A nanobody against the flagellar protein FliT

The starting design is a 123-residue nanobody set against FliT from Gallaecimonas, chiefly through its CDR2 and CDR3 loops. All structures and outcomes here are computer predictions, not measurements.

Target sequence, possibly one domain of the protein: MTPPLKVQIDALARTLLASAKAREWLALARHDQTTAKLLDSLKPVPAELTAALANLKRAHQEAMALAEAEKQRLSGQINHVRDNQEGLRAYRQMEEIA

Starting nanobody: QVQLVESGGGLVQAGGSLRLSCTASGRTENIAVVAWFRQAPGKERDRVSAIIWIDGFTWYHDSVKGRFTISRDNAKNTVYLQMNSLKPEDTAVYYCAAGEDPLWESESDFDYWGQGTQVTVSS

Co-folded model of the target and the binder:
Amino acid sequence: MTPPLKVQIDALARTLLASAKAREWLALARHDQTTAKLLDSLKPVPAELTAALANLKRAHQEAMALAEAEKQRLSGQINHVRDNQEGLRAYRQMEEIA
Amino acid sequence: QVQLVESGGGLVQAGGSLRLSCTASGRTENIAVVAWFRQAPGKERDRVSAIIWIDGFTWYHDSVKGRFTISRDNAKNTVYLQMNSLKPEDTAVYYCAAGEDPLWESESDFDYWGQGTQVTVSS
């Protein structure tokens, strides 16, 4: 018989990864906080939960990697805009002629 | 903000069936779990069934297993509880609850609650 807590840990793992894939960053942050609270409540770790917690750790790591990749992508886009201000310069030149 | 509205309760004879509906509105994209609870007169509110939104995994209290079926319709943001082979002991107010984390250990795991629908099973 699968303990109810094991089922909930597995669901949390799936939900973490799904939130990251959907780019739902506020939801991911909430689930990360819930994960931390859950892990604190499980010291010492019951032996029957070892596999579920390993799966949770893997899903959590993958979710964080997705968040980091999105951060890097957005940083690159922001830097590109900041490095290229030709439109702003052209607009300022037009204002000076008037 | 999520609003939950239950419907489908009523009076039914023992052995009969009812289908409860719970329709969610508002910011429903963050729902991770929906559950049904029930509270019989003079009793504490107790878990009946739960469904995990992302993959449809279902859980049932032993007292209803084999008689009740929880399901969902994603297009309608609606969760159903099909209640078959009803007994007088199933008489209760049934509540729909939703949580943003996939936990259903206690009432405190749920962020949003409906106002309840009465189910009465007569002998």
């Amino acid at each position: 018989m699968t303990p109810p807590l094991k089922v909930q840990i597995d669901a949390l793992a799936r939900t973490l990864l799904a939130s990251a894939k959907a780019r739902e960053w506020l939801a991911l942050a909430r689930h990360d906080q819930t994960t931390a609270k859950l892990l604190d409540s499980l010291k010492p770790v019951p032996a029957e939960l070892t596999a579920a917690l390993a799966n949770l750790k893997r899903a959590h790591q993958e979710a964080m990697a997705l968040a980091e990749a999105e951060k890097q992508r957005l940083s690159g886009q922001i830097n590109h805009v900041r490095d290229n201000q030709e439109g702003l310069r052209a607009y300022r030149q037009m204002e000076e002629i008037a | 903000q999520v609003q939950l509205v239950e419907s489908g309760g009523g009076l039914v004879q023992a052995g009969g069936s009812l289908r409860l509906s719970c329709t969610a509105s508002g910011r429903t994209e963050n729902i991770a779990v929906v559950a049904w609870f029930r509270q019989a007169p003079g009793k504490e509110r107790d878990r009946v069934s739960a469904i995990i939104w992302i993959d449809g995994f279902t859980w049932y209290h032993d007292s209803v297993k084999g008689r009740f079926t929880i399901s969902r319709d994603n297009a309608k943001n609606t969760v159903y509880l099909q209640m078959n082979s009803l007994k007088p002991e199933d008489t209760a107010v049934y509540y729909c609850a939703a949580g943003e984390d996939p936990l259903w250990e206690s009432e405190s795991d749920f962020d949003y609650w409906g106002q309840g629908t009465q189910v009465t099973v007569s002998s």

Numbering is sequential along each chain and follows no antibody scheme. In CDR2, I52, I54 and F57 rest on target A11, A18 and V7 respectively, and D55 pairs with target R14. CDR3 spans the helical stretches around target Q8 to T15 and R30 to T34, with its acidic E100, D101 and D111 gathered at target R30. Substitutions are always in the nanobody.

The first variant combines E100W and P102F. E100 forms a salt bridge with target R30, and P102 lies against target A11, L12 and T15. The variant ranks worse, and the model cannot place it reliably. Lost charge pairing or added bulk could be responsible.

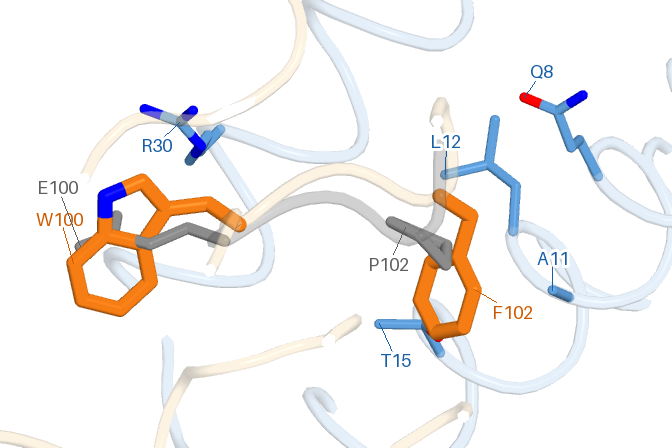
E100W and P102F overlaid on the earlier pose near target A11, L12, T15 and R30, with old side chains gray, new ones orange and target residues blue. These views use one predicted model apiece and draw its polar contacts as dashes; the discussion ignores those that don't recur across predictions.

P102A alone changes the proline that meets target A11, L12 and T15. This design is expected to be a much weaker binder and has no dependable pose. Proline probably both fills this small patch and holds the loop's shape.

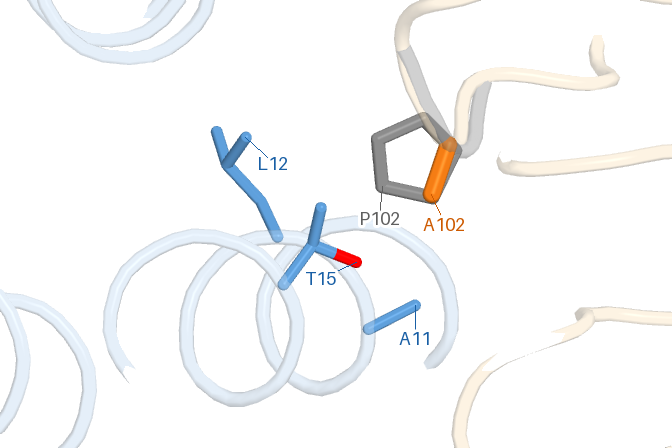
P102A overlaid on the earlier pose, with target A11, L12 and T15.

Next, E100Y replaces an acid paired with target R30, and L103Q replaces a leucine that grazes target Q8 and T34. The pair ranks worse. Its placement is uncertain, and the effects of the two substitutions cannot be separated.

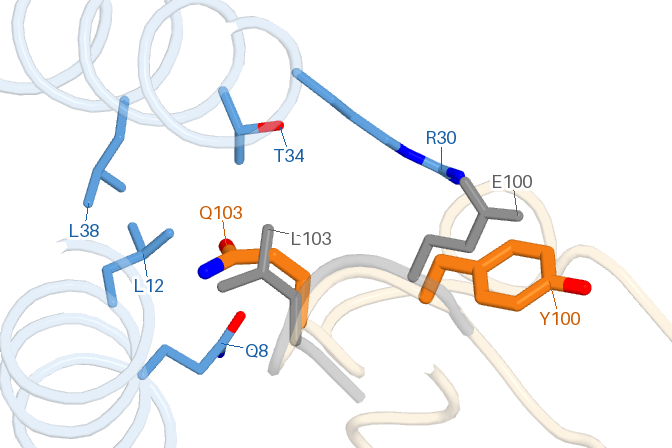
E100Y and L103Q near target Q8, R30 and T34.

P102S puts a small polar residue where proline contacts target A11, L12 and T15. A weaker binder is expected, again without a trustworthy pose. Like alanine, serine lacks the ring, which supports the idea that proline's shape and rigidity matter.

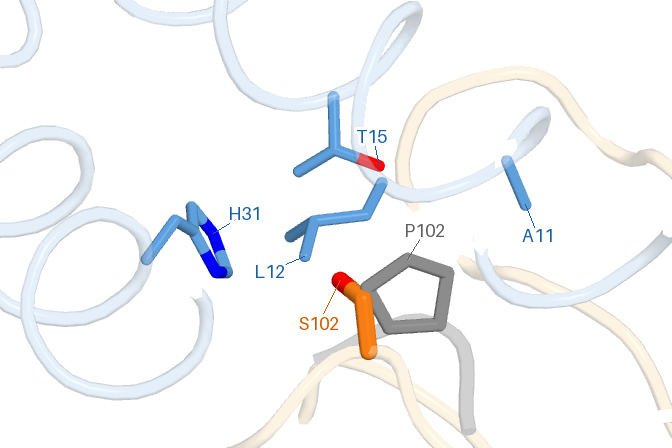
P102S with target A11, L12, T15 and H31.

D101P changes an aspartate that leans on target R30 and T34, forms a salt bridge with R30, and hydrogen-bonds to H31 and T34. It ranks worse, with no clear placement. Proline can make none of those side-chain bonds and may also distort the loop.

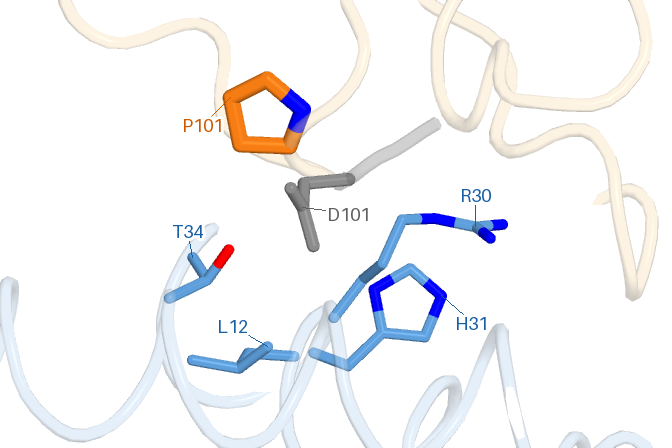
D101P with target R30, H31 and T34.

E105H replaces a glutamate hydrogen-bonded to target Q8. The ranking is about unchanged, and the starting design remains the best so far. H105 still bonds to Q8, through a backbone hydrogen bond, so an acid seems dispensable here.

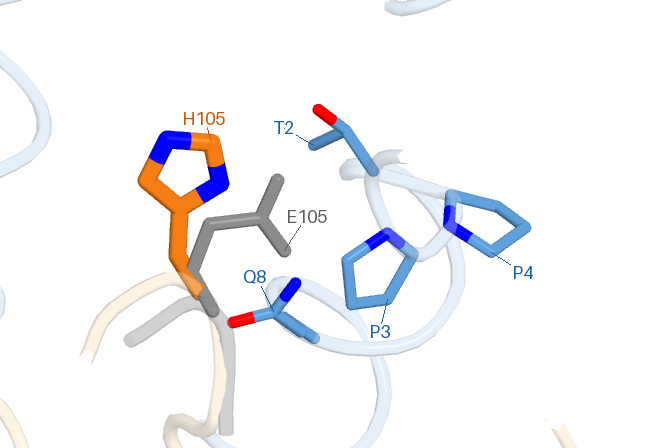
E105H near target P3, P4 and Q8.

L103N tests on its own the leucine that brushes target Q8 and T34. The variant is expected to be a weaker binder, and its pose is unresolved. Despite its light contact, leucine may supply nonpolar cover or loop support that an amide cannot.

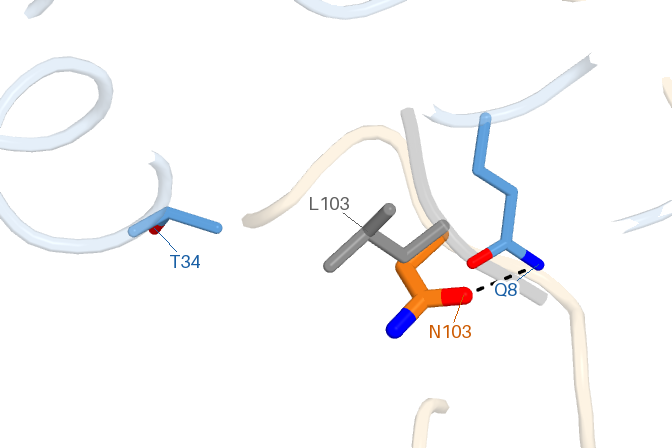
L103N with target Q8 and T34.

In CDR2, I54F and F57K change the residues resting on target A18 and V7, respectively. This variant ranks better and becomes the best design so far. F54 lies against target R14 and T15, while nanobody E105 gains packing with target L5 and Q8. K57 sits near the like-charged R14, which would normally be unfavorable. The broader surface of phenylalanine may outweigh that, though neither substitution is tested alone.

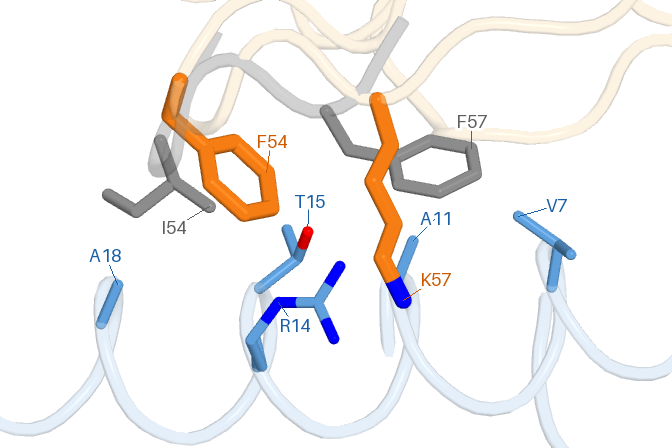
I54F and F57K with target V7, R14, T15 and A18.

From this design, F54I restores isoleucine at the position touching target R14 and T15, and L103F enlarges the leucine now packed against target Q8 and T34. The result ranks worse. I54 returns to A18, F103 keeps only Q8, and nanobody E105 loses its contacts with target L5 and Q8. Either substitution may have shifted how the loops sit.

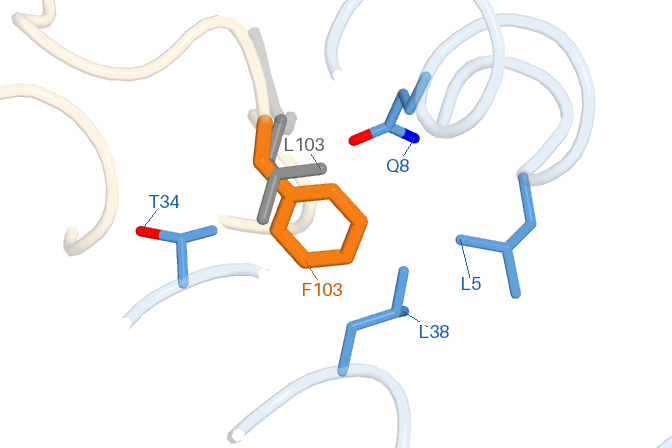
L103F with target L5, Q8, T34 and L38.

F54L changes the ring on target R14 and T15, while E100R reverses a charge paired with target R30. Predicted binding is about the same, and the pair is not kept. L54 touches R14 and A18, and R100 still packs against R30 despite their like charges. Unless the substitutions offset each other, neither the ring at 54 nor the salt bridge from 100 appears essential.

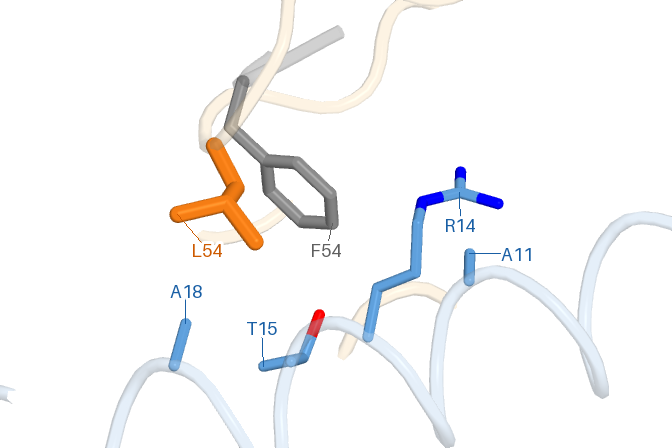
F54L with target A11, R14, T15 and A18.

I52A shortens a residue that meets target A11 in the starting design, and D101V removes the aspartate bonded to target R30, H31 and T34. The variant ranks far worse and cannot be placed with confidence. Losing those polar bonds is a plausible cause, consistent with D101P, but I52A may contribute.

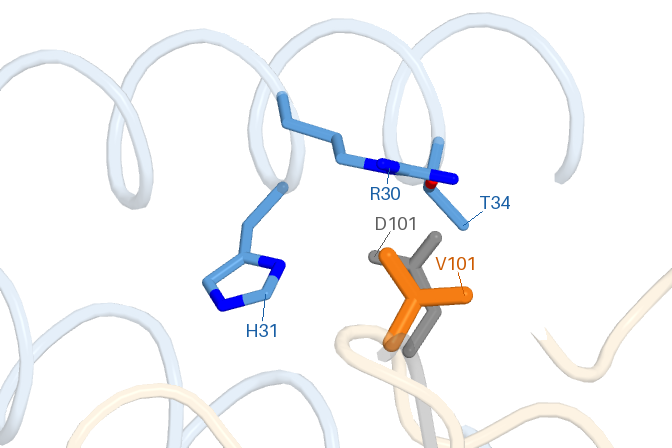
D101V with target R30, H31 and T34.

A32V, W104Y and E105D come together. A32, in CDR1, has no persistent target contact. W104 packs against target V7 and Q8, with a backbone hydrogen bond to Q8, and E105 touches target L5 and Q8 and hydrogen-bonds to Q8. The variant is expected to be a stronger binder, and all three substitutions carry forward. V32 just reaches target T15, Y104 packs against P3 and Q8, and both hydrogen bonds to Q8 survive. The smaller side chains may fit better beside the target's N-terminus, but no single substitution can take the credit.

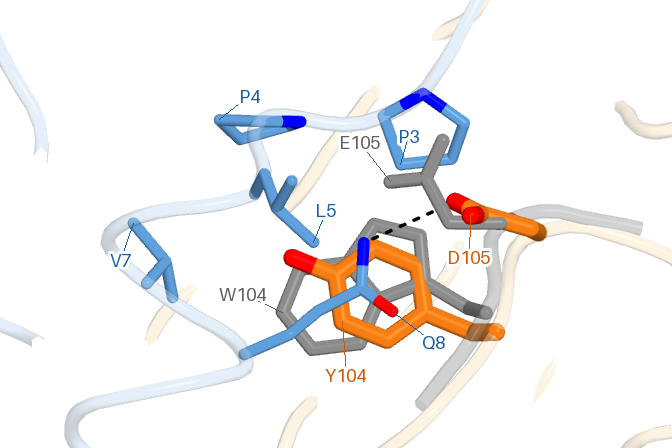
W104Y and E105D with target P3, L5, V7 and Q8.

Y104V replaces the tyrosine that covers target P3 and Q8 and makes the backbone hydrogen bond to Q8. It ranks far worse, leaving no reliable pose. A short, branched side chain probably cannot replace the flat surface that tryptophan and tyrosine both offer.

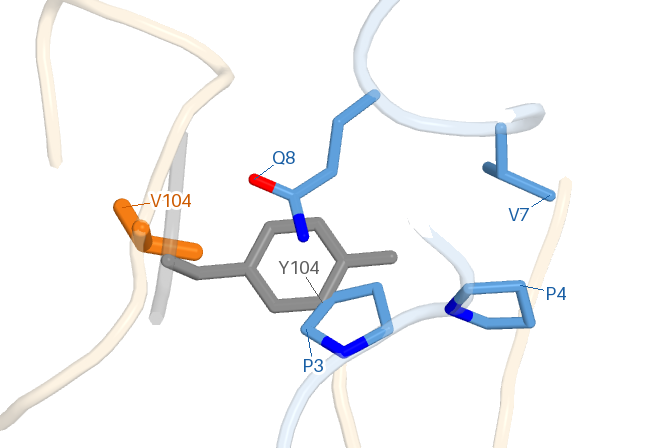
Y104V with target P3, P4, V7 and Q8.

L103I exchanges the leucine against target Q8 and T34 for its isomer. The ranking holds roughly level, and leucine stays. I103 touches the same residues more lightly, suggesting that a nonpolar side chain of this size is enough.

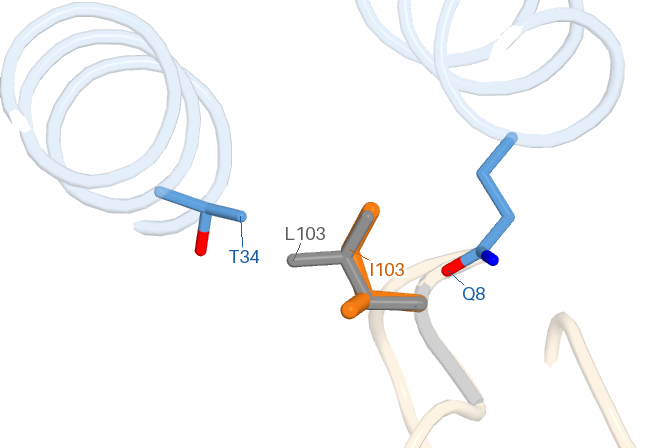
L103I with target Q8 and T34.

Another variant combines D101N, Y104R and D105S. D101 bonds to target R30, H31 and T34, Y104 covers P3 and Q8, and D105 hydrogen-bonds to Q8. A much weaker binder is expected, and its position is uncertain. Losing the charge at 101 and the ring at 104 could each hurt, although their shares and that of D105S are unknown.

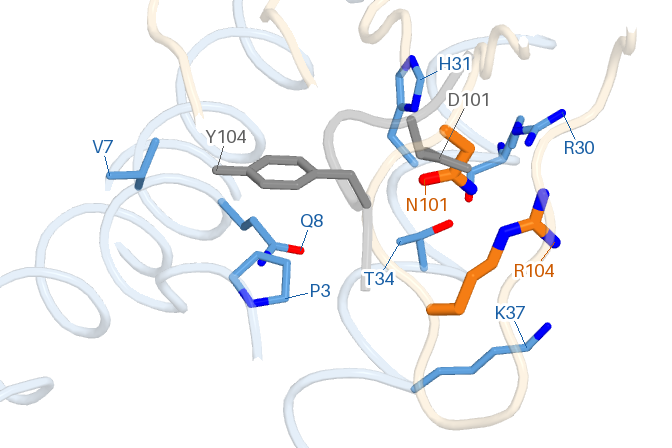
D101N and Y104R overlaid on the earlier pose, with target P3, Q8, R30, H31 and T34.

W53L changes a CDR2 tryptophan that makes no lasting contact with the target. It ranks better and becomes the best design so far. L53 makes no lasting contact either, so the contacts do not explain the gain. An effect on loop shape is possible.

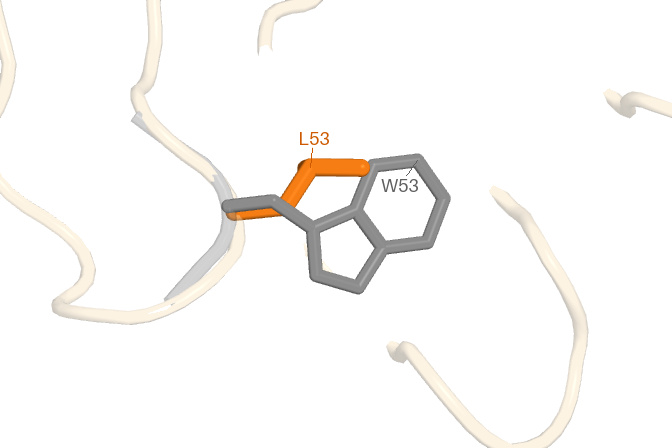
W53L, with no target residue close enough to be drawn.

K57E, W59T and Y104I alter a lysine that skims target V7, a tryptophan lying on target T2, P3 and P4, and the tyrosine against P3 and Q8. The variant ranks far worse, with no credible pose. Removing both rings from around P3 is a likely reason, in line with Y104V, but none of the three substitutions is isolated.

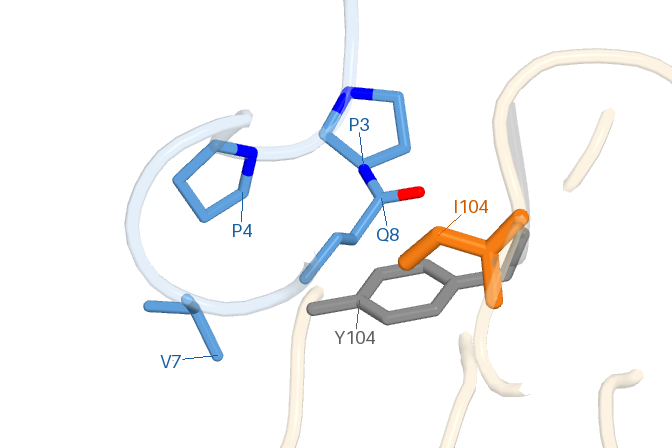
Y104I overlaid on the earlier pose, with target P3, P4, V7 and Q8.

D111S removes an aspartate that forms a salt bridge with target R30. This design is expected to be a much weaker binder. S111 has no steady contact, and nanobody D101 also loses its packing and salt bridge with R30. A new backbone hydrogen bond between nanobody D105 and target Q8 does not compensate. D111 may hold R30 where D101 can reach it.

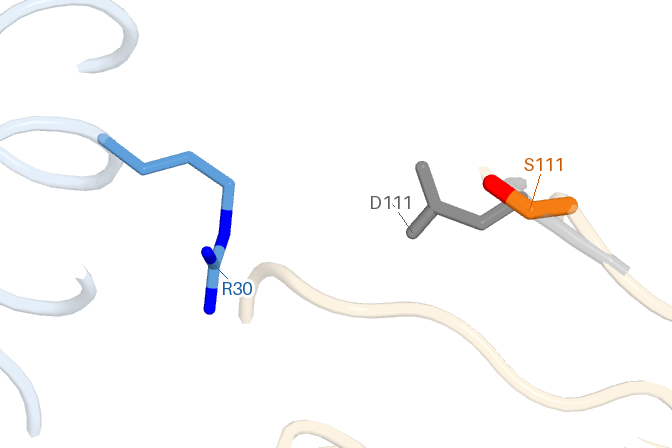
D111S with target R30.

The best design overall carries A32V, W53L, I54F, F57K, W104Y and E105D. It ranks far better than the start, and its predicted interface is moderately confident.

Final nanobody: QVQLVESGGGLVQAGGSLRLSCTASGRTENIVVVAWFRQAPGKERDRVSAIILFDGKTWYHDSVKGRFTISRDNAKNTVYLQMNSLKPEDTAVYYCAAGEDPLYDSESDFDYWGQGTQVTVSS

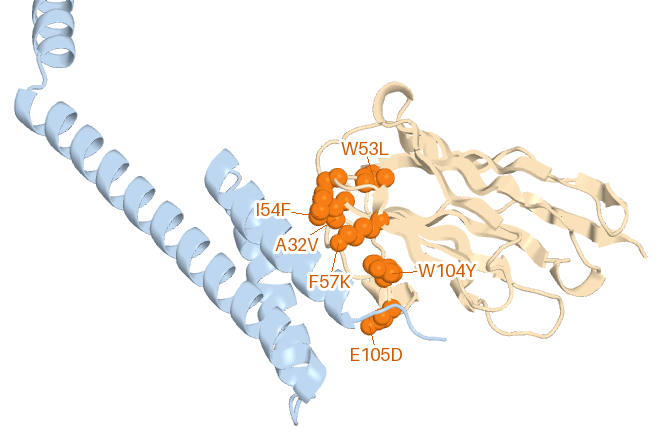
The final complex, with the target pale blue, the nanobody pale orange and side chains that differ from the start as orange spheres.

For this target, the predictions favor a CDR3 with aspartates at 101 and 111 that share target R30, with D101 also bonding to H31 and T34. They favor proline at 102 against target A11, L12 and T15, leucine or isoleucine at 103, and an aromatic ring at 104 beside target Q8. Position 105 accepts several polar residues that preserve a hydrogen bond to Q8, and 100 appears less dependent on charge than 101 or 111.

Outside CDR3, the favored design has a hydrophobic residue at 54 against target R14, leucine rather than tryptophan at 53, and W59 over target T2 to P4. Framework R47 meets target P3, and H61 and D62 meet target M1, though these contacts are untested. The predictions argue against neutralizing D101 or D111, replacing P102, putting an amide at 103, or giving up the ring at 104.